# Fitting a nanobody to a PepSY-like domain

A surface that mixes charged and greasy side chains poses an awkward chemical problem: a binder must cover the hydrophobic parts without burying a charge unpartnered. Here that surface was mostly β-strand, on a putative beta-lactamase-inhibitor-like PepSY-like domain-containing protein from Cellulophaga. All structures and binding effects described here were computed from modelled interfaces, not measured.

Target: MLYAAIESKQDLPGKKILESFEIKFPEALYATWTLKNNTIWEASFLWEKKEHTALFSSGGQWIETHSYLPLGTVPMVVQKKFNKDYPRNQVKHIFILRKPEGVFYEFLIRLGNKQYKVRYNSNGEMKEQLFV

Starting nanobody: EVQLQESGGGLVQAGGSLRLSCAASGRTLGILSMGWFRQAPGKEREFVAEITWRDGNTYYADSVKGRFTISRDNAKNTVYLQMNSLKPEDTAVYYCAAEAGMITFEFYWGQGTQVTVSS

Predicted starting complex, target first:
């Protein structure tokens, strides 16, 4: 399922960022760019047949990448801890978050009328819980 | 940037059925899910039903489970809410909602459509 960008007038990041992007994500398709805050560029794109979102600093450094994970593909230690923390949940989406310091797994869940995003590191330690 | 247009509301007798539609337009880039919330006079807006864009998974409030069905037409960027066995308690303004983004989640709302279920 292709996440198609609507053709629009938008700013593009500078050459350093575009070069870093092409090195990091060779053959990425349909990239669209948004300036977040005054200093962070966000790319939304298709890479290796999956939708990704990546952040770059104004200086061209890759900051992080989010992509979808199929349900049931997280490491067992993470899945077990999540199931213990949220035993009767309705998981809507799972994302893998890649940063220079490591890999994280994010669960988007519905609990009644509320929705939460919870983040675990690869050892199964919860790092964040946000009502969203 | 995302516009949501509901249709299908109206007056119906208890036990009857209605089908709501919600078409998404504009920058539909990155929609994760679409769904329905409702608000009765003097009450907070409450979740009704939701369908995920990628996997087609559905979620329902307990109060509507078994009576309401949410579905999606990918080609039309449209979601539907089939409401069966309607009760006076279902009377509310029904709002279509869309959730977008992977990093910062954004929510978009329609204008609402009135559903009135008479005794």
């Amino acid at each position: 399922m292709l996440y198609a960008a609507i053709e629009s007038k938008q700013d593009l990041p500078g050459k350093k960022i575009l070069e870093s992007f092409e090195i990091k994500f060779p053959e990425a398709l349909y990239a669209t760019w948004t300036l977040k805050n005054n200093t962070i560029w966000e790319a939304s794109f298709l890479w290796e047949k999956k939708e990704h979102t990546a952040l770059f600093s104004s200086g061209g450094q890759w900051i992080e990448t989010h992509s979808y994970l199929p349900l049931g593909t997280v490491p067992m230690v993470v899945q077990k801890k999540f199931n213990k923390d949220y035993p009767r949940n309705q998981v809507k989406h799972i994302f893998i978050l890649r940063k220079p310091e490591g890999v994280f797994y994010e669960f988007l869940i519905r609990l009644g009328n509320k929705q939460y995003k919870v983040r675990y590191n690869s050892n199964g330690e919860m790092k964040e819980q946000l009502f969203v | 940037e995302v516009q949501l247009q509901e249709s299908g509301g109206g007056l119906v007798q208890a036990g009857g059925s209605l089908r709501l539609s919600c078409a998404a337009s504009g920058r539909t880039l990155g929609i994760l899910s679409m769904g329905w919330f409702r608000q009765a006079p003097g009450k907070e807006r409450e979740f009704v039903a939701e369908i995920t864009w990628r996997d087609g998974n559905t979620y329902y409030a307990d109060s509507v489970k078994g009576r309401f069905t949410i579905s999606r037409d990918n080609a039309k960027n449209t979601v539907y809410l089939q409401m069966n066995s309607l009760k006076p308690e279902d009377t509310a303004v029904y709002y279509c909602a869309a959730e977008a983004g992977m990093i910062t989640f954004e929510f978009y709302w329609g204008q609402g459509t009135q559903v009135t279920v008479s005794s």

Numbering is sequential along each chain, not by an antibody scheme. Every substitution was in the nanobody, and each mutant was compared with the current lead, initially the starting design.

## Leucine 29 to isoleucine, glutamate 99 to asparagine

This mutant was predicted to bind far more weakly and was dropped. It gave no reliable model of the complex. Leu29 had made no steady contact, whereas Glu99 in CDR3 had formed a salt bridge with target Lys92 and a hydrogen bond to Gln115, making the lost charge the likelier cause.

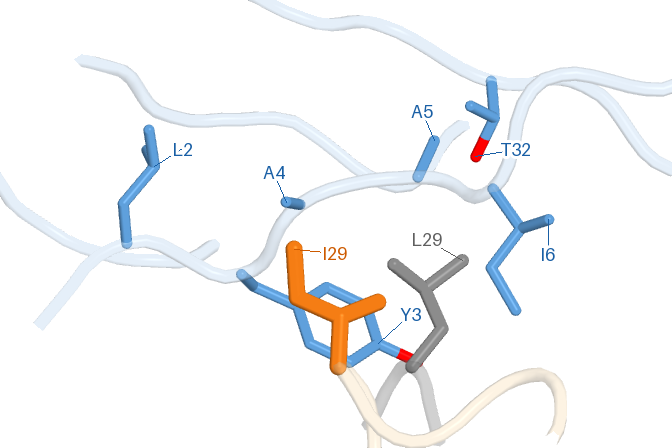
Leucine 29 to isoleucine, overlaid on the earlier pose near target Tyr3 and Ile6, with the old side chain gray, the new orange and target residues blue. The close-ups each come from a single predicted structure, whose polar contacts are dashed; a bond that most other predictions lack is treated as absent in the text.

## Serine 33 to aspartate, glutamate 99 to aspartate

Predicted binding tightened, and this mutant became the current lead. Ser33 in CDR1 had only grazed target Lys92; aspartate formed a salt bridge with it and hydrogen-bonded to His93. The shorter Asp99 kept target Gln115 but lost its bridge in this model, while the nanobody's Arg54 gained one to Glu51.

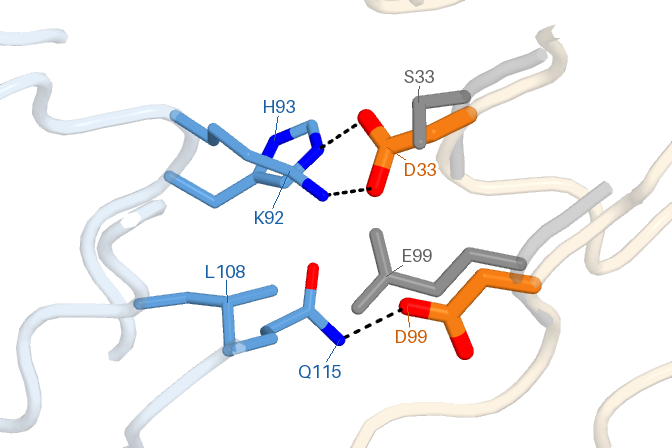
Serine 33 to aspartate and glutamate 99 to aspartate, with target Lys92, His93 and Gln115.

## Aspartate 55 to tyrosine, isoleucine 103 to glutamine

The pair was predicted to bind much more weakly and was discarded. No dependable pose emerged. Asp55 had lacked a steady partner, but Ile103 had lain against target Thr53, Leu55 and His66, a patch that may not suit a long polar amide.

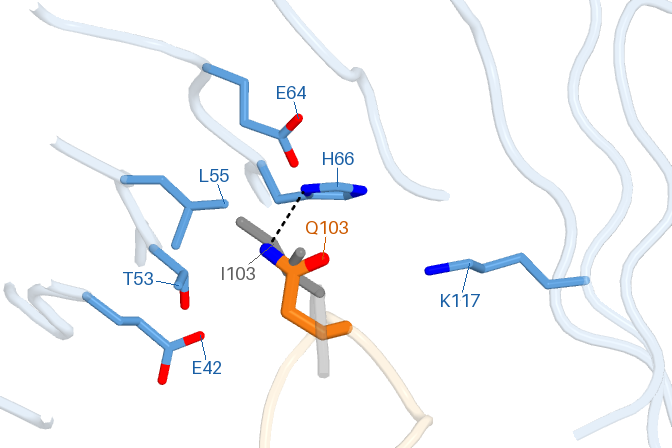
Isoleucine 103 to glutamine, with target Thr53, Leu55 and His66.

## Tyrosine 59 to glutamate, threonine 104 to glutamine

Far weaker binding was predicted, with no convincing placement, so the current lead stood. Tyr59 in CDR2 had rested on target Gln90 and Lys92 and hydrogen-bonded to the Val91 backbone; Thr104 had hydrogen-bonded to target Glu42. Either loss could have mattered.

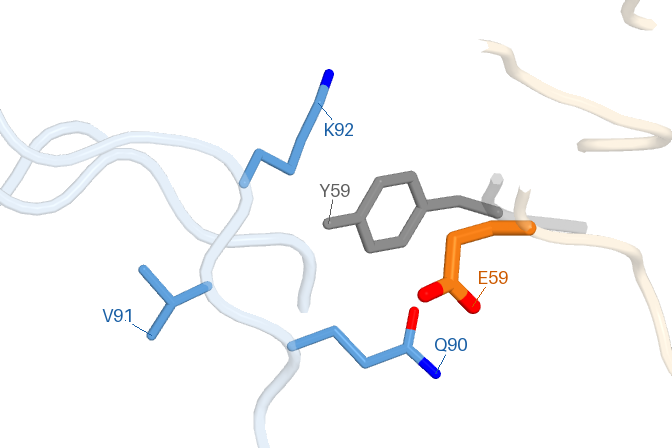
Tyrosine 59 to glutamate, with target Gln90, Val91 and Lys92.

## Phenylalanine 105 to leucine, phenylalanine 107 to arginine

This mutant was predicted to bind more tightly and took over as the current lead. Leu105 retained target Val132 but lost Leu108, and Arg107 traded contact with Val132 for a position near the like-charged Arg110. The nanobody's Asp33 gained packing against His93, but the contacts did not really explain the improvement.

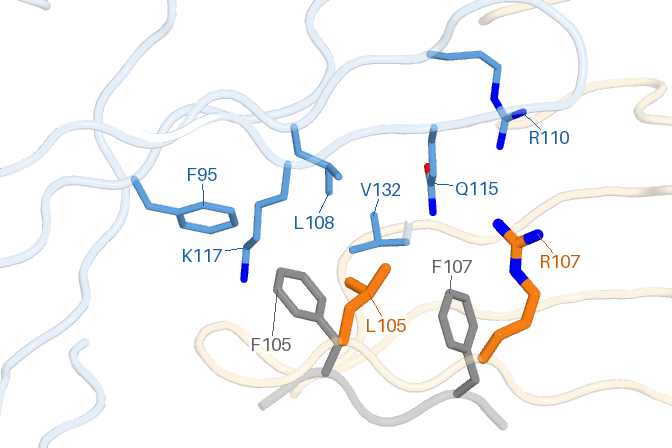
Phenylalanine 105 to leucine and phenylalanine 107 to arginine, with target Leu108, Arg110 and Val132.

## Arginine 54 to isoleucine, isoleucine 103 to valine

Predicted binding was essentially unchanged, and neither substitution was kept. Position 54 in CDR2 lost target Glu51 and Tyr68, suggesting those contacts were dispensable. Val103 lost target Leu55 but held Thr53, His66 and a backbone hydrogen bond to Lys117.

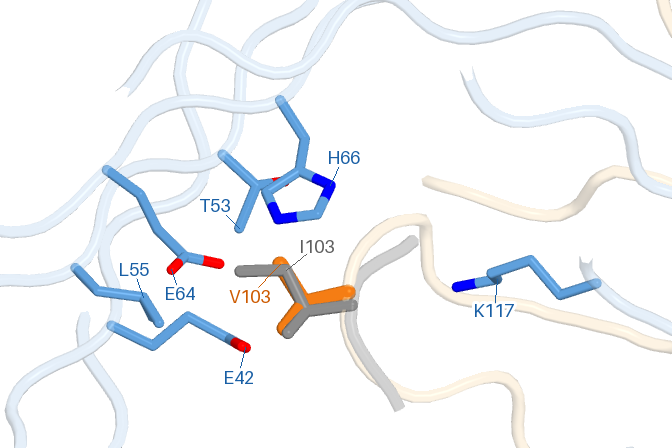
Isoleucine 103 to valine, with target Thr53, Leu55, His66 and Lys117.

## Aspartate 33 to serine, methionine 102 to isoleucine

The mutant was predicted to bind more weakly and was set aside. Ser33 offered target Lys92 a hydrogen bond in place of a salt bridge and let go of His93. Ile102 still touched target His66, Tyr68 and Phe95, but not Glu51, His52 or Ser67, which the longer methionine had reached. Both changes plausibly contributed.

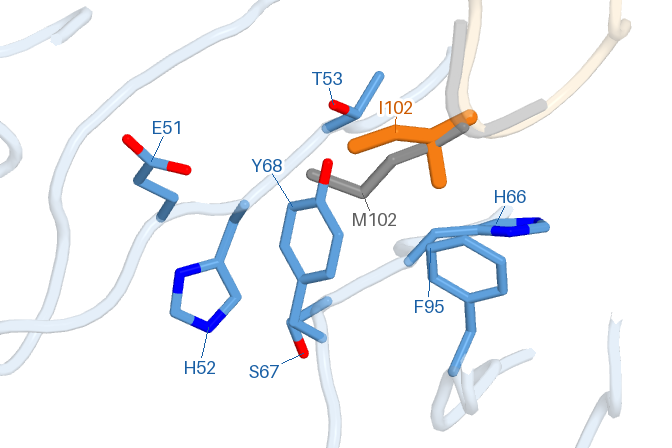
Methionine 102 to isoleucine, with target Glu51, His52, His66, Tyr68 and Phe95.

## Glutamate 50 to glutamine, isoleucine 103 to histidine

These were predicted to weaken binding greatly and were not retained. The complex could not be modelled with confidence. Glu50 in CDR2 had bridged target Lys92 and Arg110, which a neutral amide cannot do, and histidine may have been too bulky for Ile103's place by target Leu55.

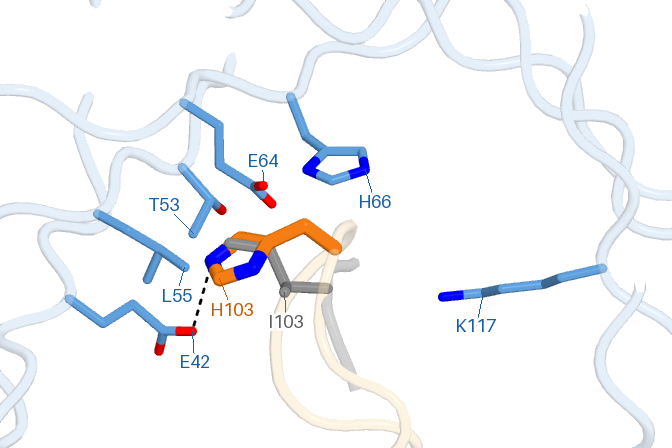
Isoleucine 103 to histidine, with target Thr53, Leu55 and His66.

## Leucine 29 to serine, isoleucine 103 to threonine

Tighter binding was predicted, making this the current lead. Position 29 still had no steady contact. Thr103 lost target Thr53 but kept Leu55, His66 and the backbone bond to Lys117, while the nanobody's Leu105 regained Leu108. Threonine is β-branched like isoleucine and valine, which may explain its fit, though the gain could not be assigned to either substitution.

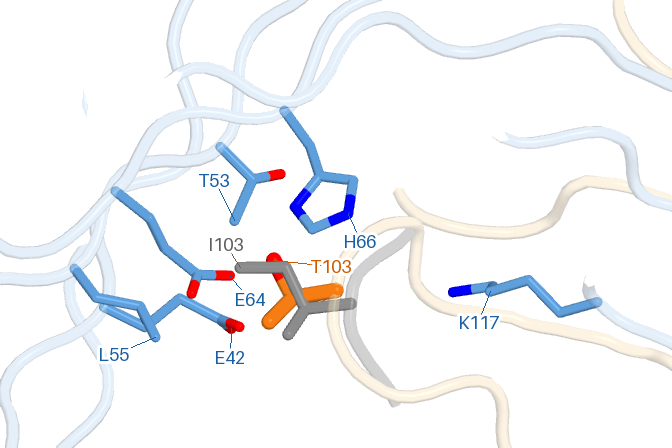
Isoleucine 103 to threonine, with target Leu55, His66 and Lys117.

## Aspartate 55 to glutamine, alanine 100 to serine

This mutant was predicted to bind about as well as the current lead, which stayed. Neither original residue had engaged the target steadily; Gln55 merely brushed target His93, and Ser100 found no partner.

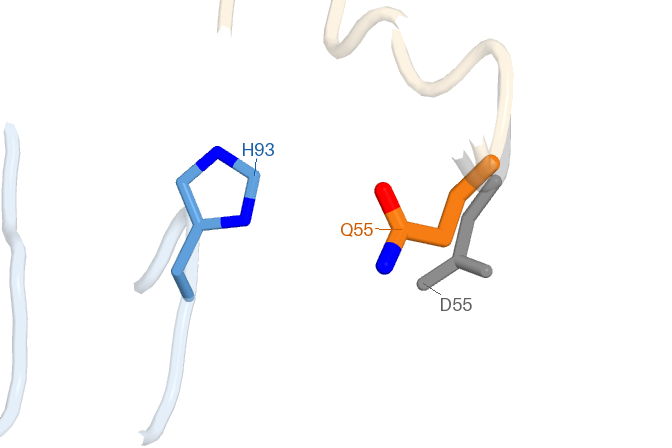
Aspartate 55 to glutamine, with target His93.

## Glutamate 50 to leucine, methionine 102 to proline

Binding was predicted to be much weaker, and the mutant, lacking a credible pose, was abandoned. Leucine removed the charge facing target Lys92 and Arg110. Proline could hardly match methionine's reach from target Glu51 to Phe95, and may have distorted CDR3.

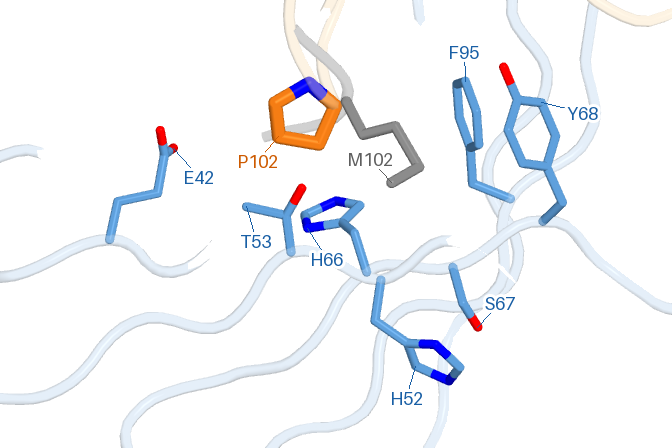
Methionine 102 to proline, overlaid on the earlier pose, with target His66, Tyr68 and Phe95.

## Arginine 54 to leucine, tyrosine 59 to glutamate

The pair was predicted to bind more weakly and went no further. Leu54 preserved the contact with target Tyr68, but Glu59 lost Lys92 and the Val91 bond, only skimming Gln90 and Arg110. Packing also lapsed between the nanobody's Phe47 and target Asn113, and between its Thr52 and Lys92. An acid seemed a poor replacement for the ring, even near basic residues.

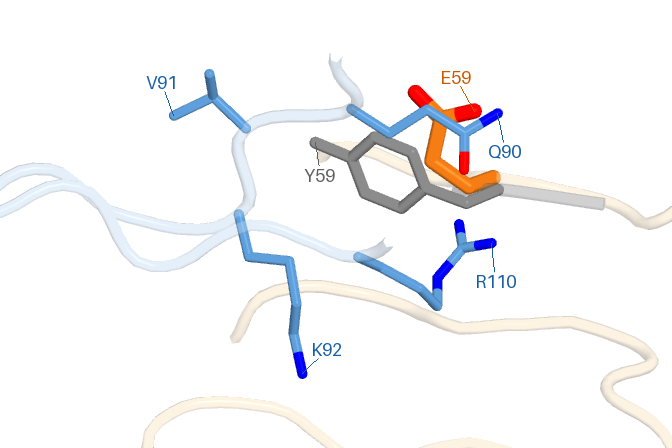
Tyrosine 59 to glutamate, with target Gln90, Val91, Lys92 and Arg110.

## Aspartate 33 to glycine, leucine 105 to isoleucine

Much weaker binding was predicted, and the current lead remained. Gly33 lost both target Lys92 and His93, whereas Ile105 kept Leu108 and added Lys117. The missing aspartate was therefore the more probable cause.

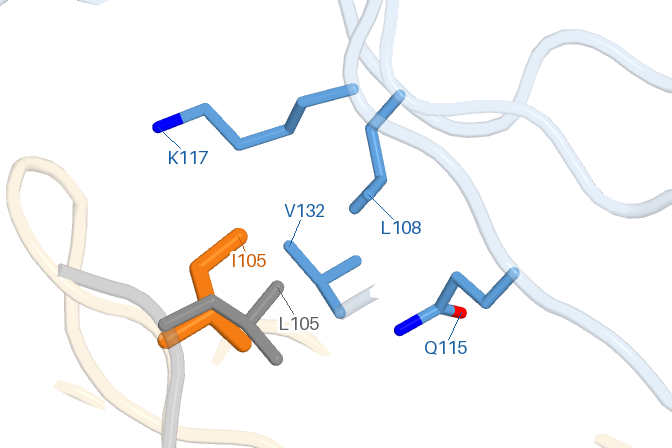
Leucine 105 to isoleucine, with target Leu108 and Lys117.

## Tyrosine 59 to leucine, methionine 102 to lysine

This mutant was predicted to bind more weakly and was not pursued. Leu59 kept only target Gln90. Lys102 held target His66, Tyr68 and Phe95 but lost Glu51, His52, Ser67 and the Lys117 backbone bond. The nanobody's Thr103 also lost its Lys117 bond, and its new contacts with Glu42 and Thr53 apparently did not compensate.

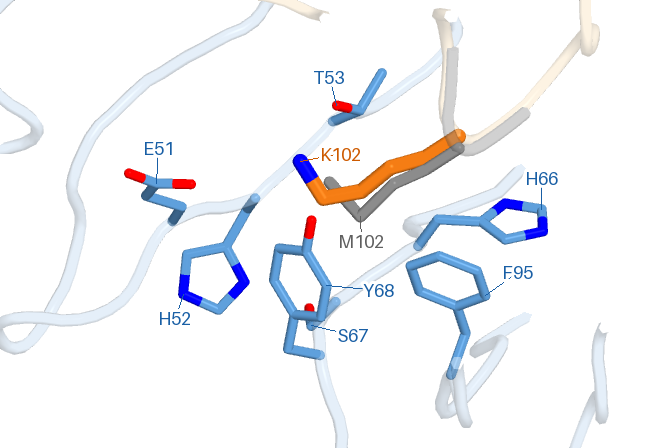
Methionine 102 to lysine, with target Glu51, His66, Tyr68 and Phe95.

## Glutamate 50 to proline, aspartate 99 to glutamine

Predicted binding was far weaker, with no trustworthy pose, and both were rejected. In the current lead, Glu50 had paired with target Lys92 and Arg110, and Asp99 with Lys92 and Gln115. Removing both acids probably left this basic patch poorly compensated.

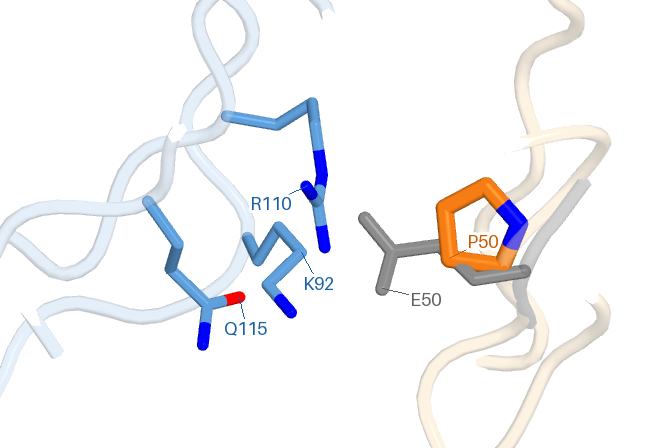
Glutamate 50 to proline, overlaid on the earlier pose, with target Lys92 and Arg110.

## Arginine 27 to serine, leucine 105 to valine

Predicted binding barely moved, so the current lead was kept. Ser27 in CDR1 gave up a hydrogen bond to target Thr34, and Val105 touched Val132 instead of Leu108. Both positions appeared forgiving.

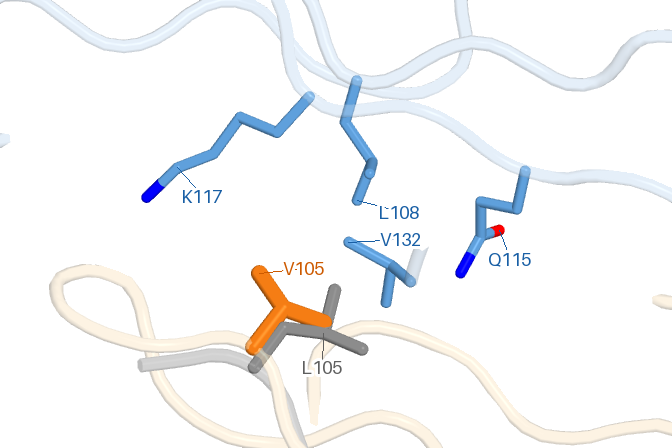
Leucine 105 to valine, with target Leu108 and Val132.

## What the predictions favor

The best design carried Ser29, Asp33, Asp99, Thr103, Leu105 and Arg107. It was predicted to bind far more tightly than the start, with a confidently modelled interface.

Final nanobody: EVQLQESGGGLVQAGGSLRLSCAASGRTSGILDMGWFRQAPGKEREFVAEITWRDGNTYYADSVKGRFTISRDNAKNTVYLQMNSLKPEDTAVYYCAADAGMTTLERYWGQGTQVTVSS

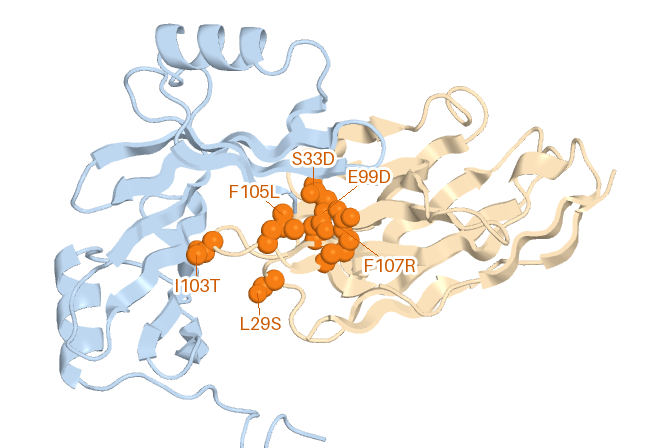
The final complex, with the target pale blue, the nanobody pale orange and side chains that differ from the start as orange spheres.

Because substitutions came in pairs, individual roles remain inferences. The predictions favor acids at nanobody positions 33, 50 and 99 around target Lys92, with Glu50 also meeting Arg110, and tyrosine at 59 against Gln90 and Val91. In CDR3 they favor methionine at 102 across target His66, Tyr68 and Phe95, a compact β-branched residue at 103 beside His66, and a modest aliphatic one at 105 near Leu108 and Val132. Positions 27 and 54 look more negotiable. They argue against neutralizing any of the acids, replacing Tyr59 or Met102, or putting a larger polar side chain at 103.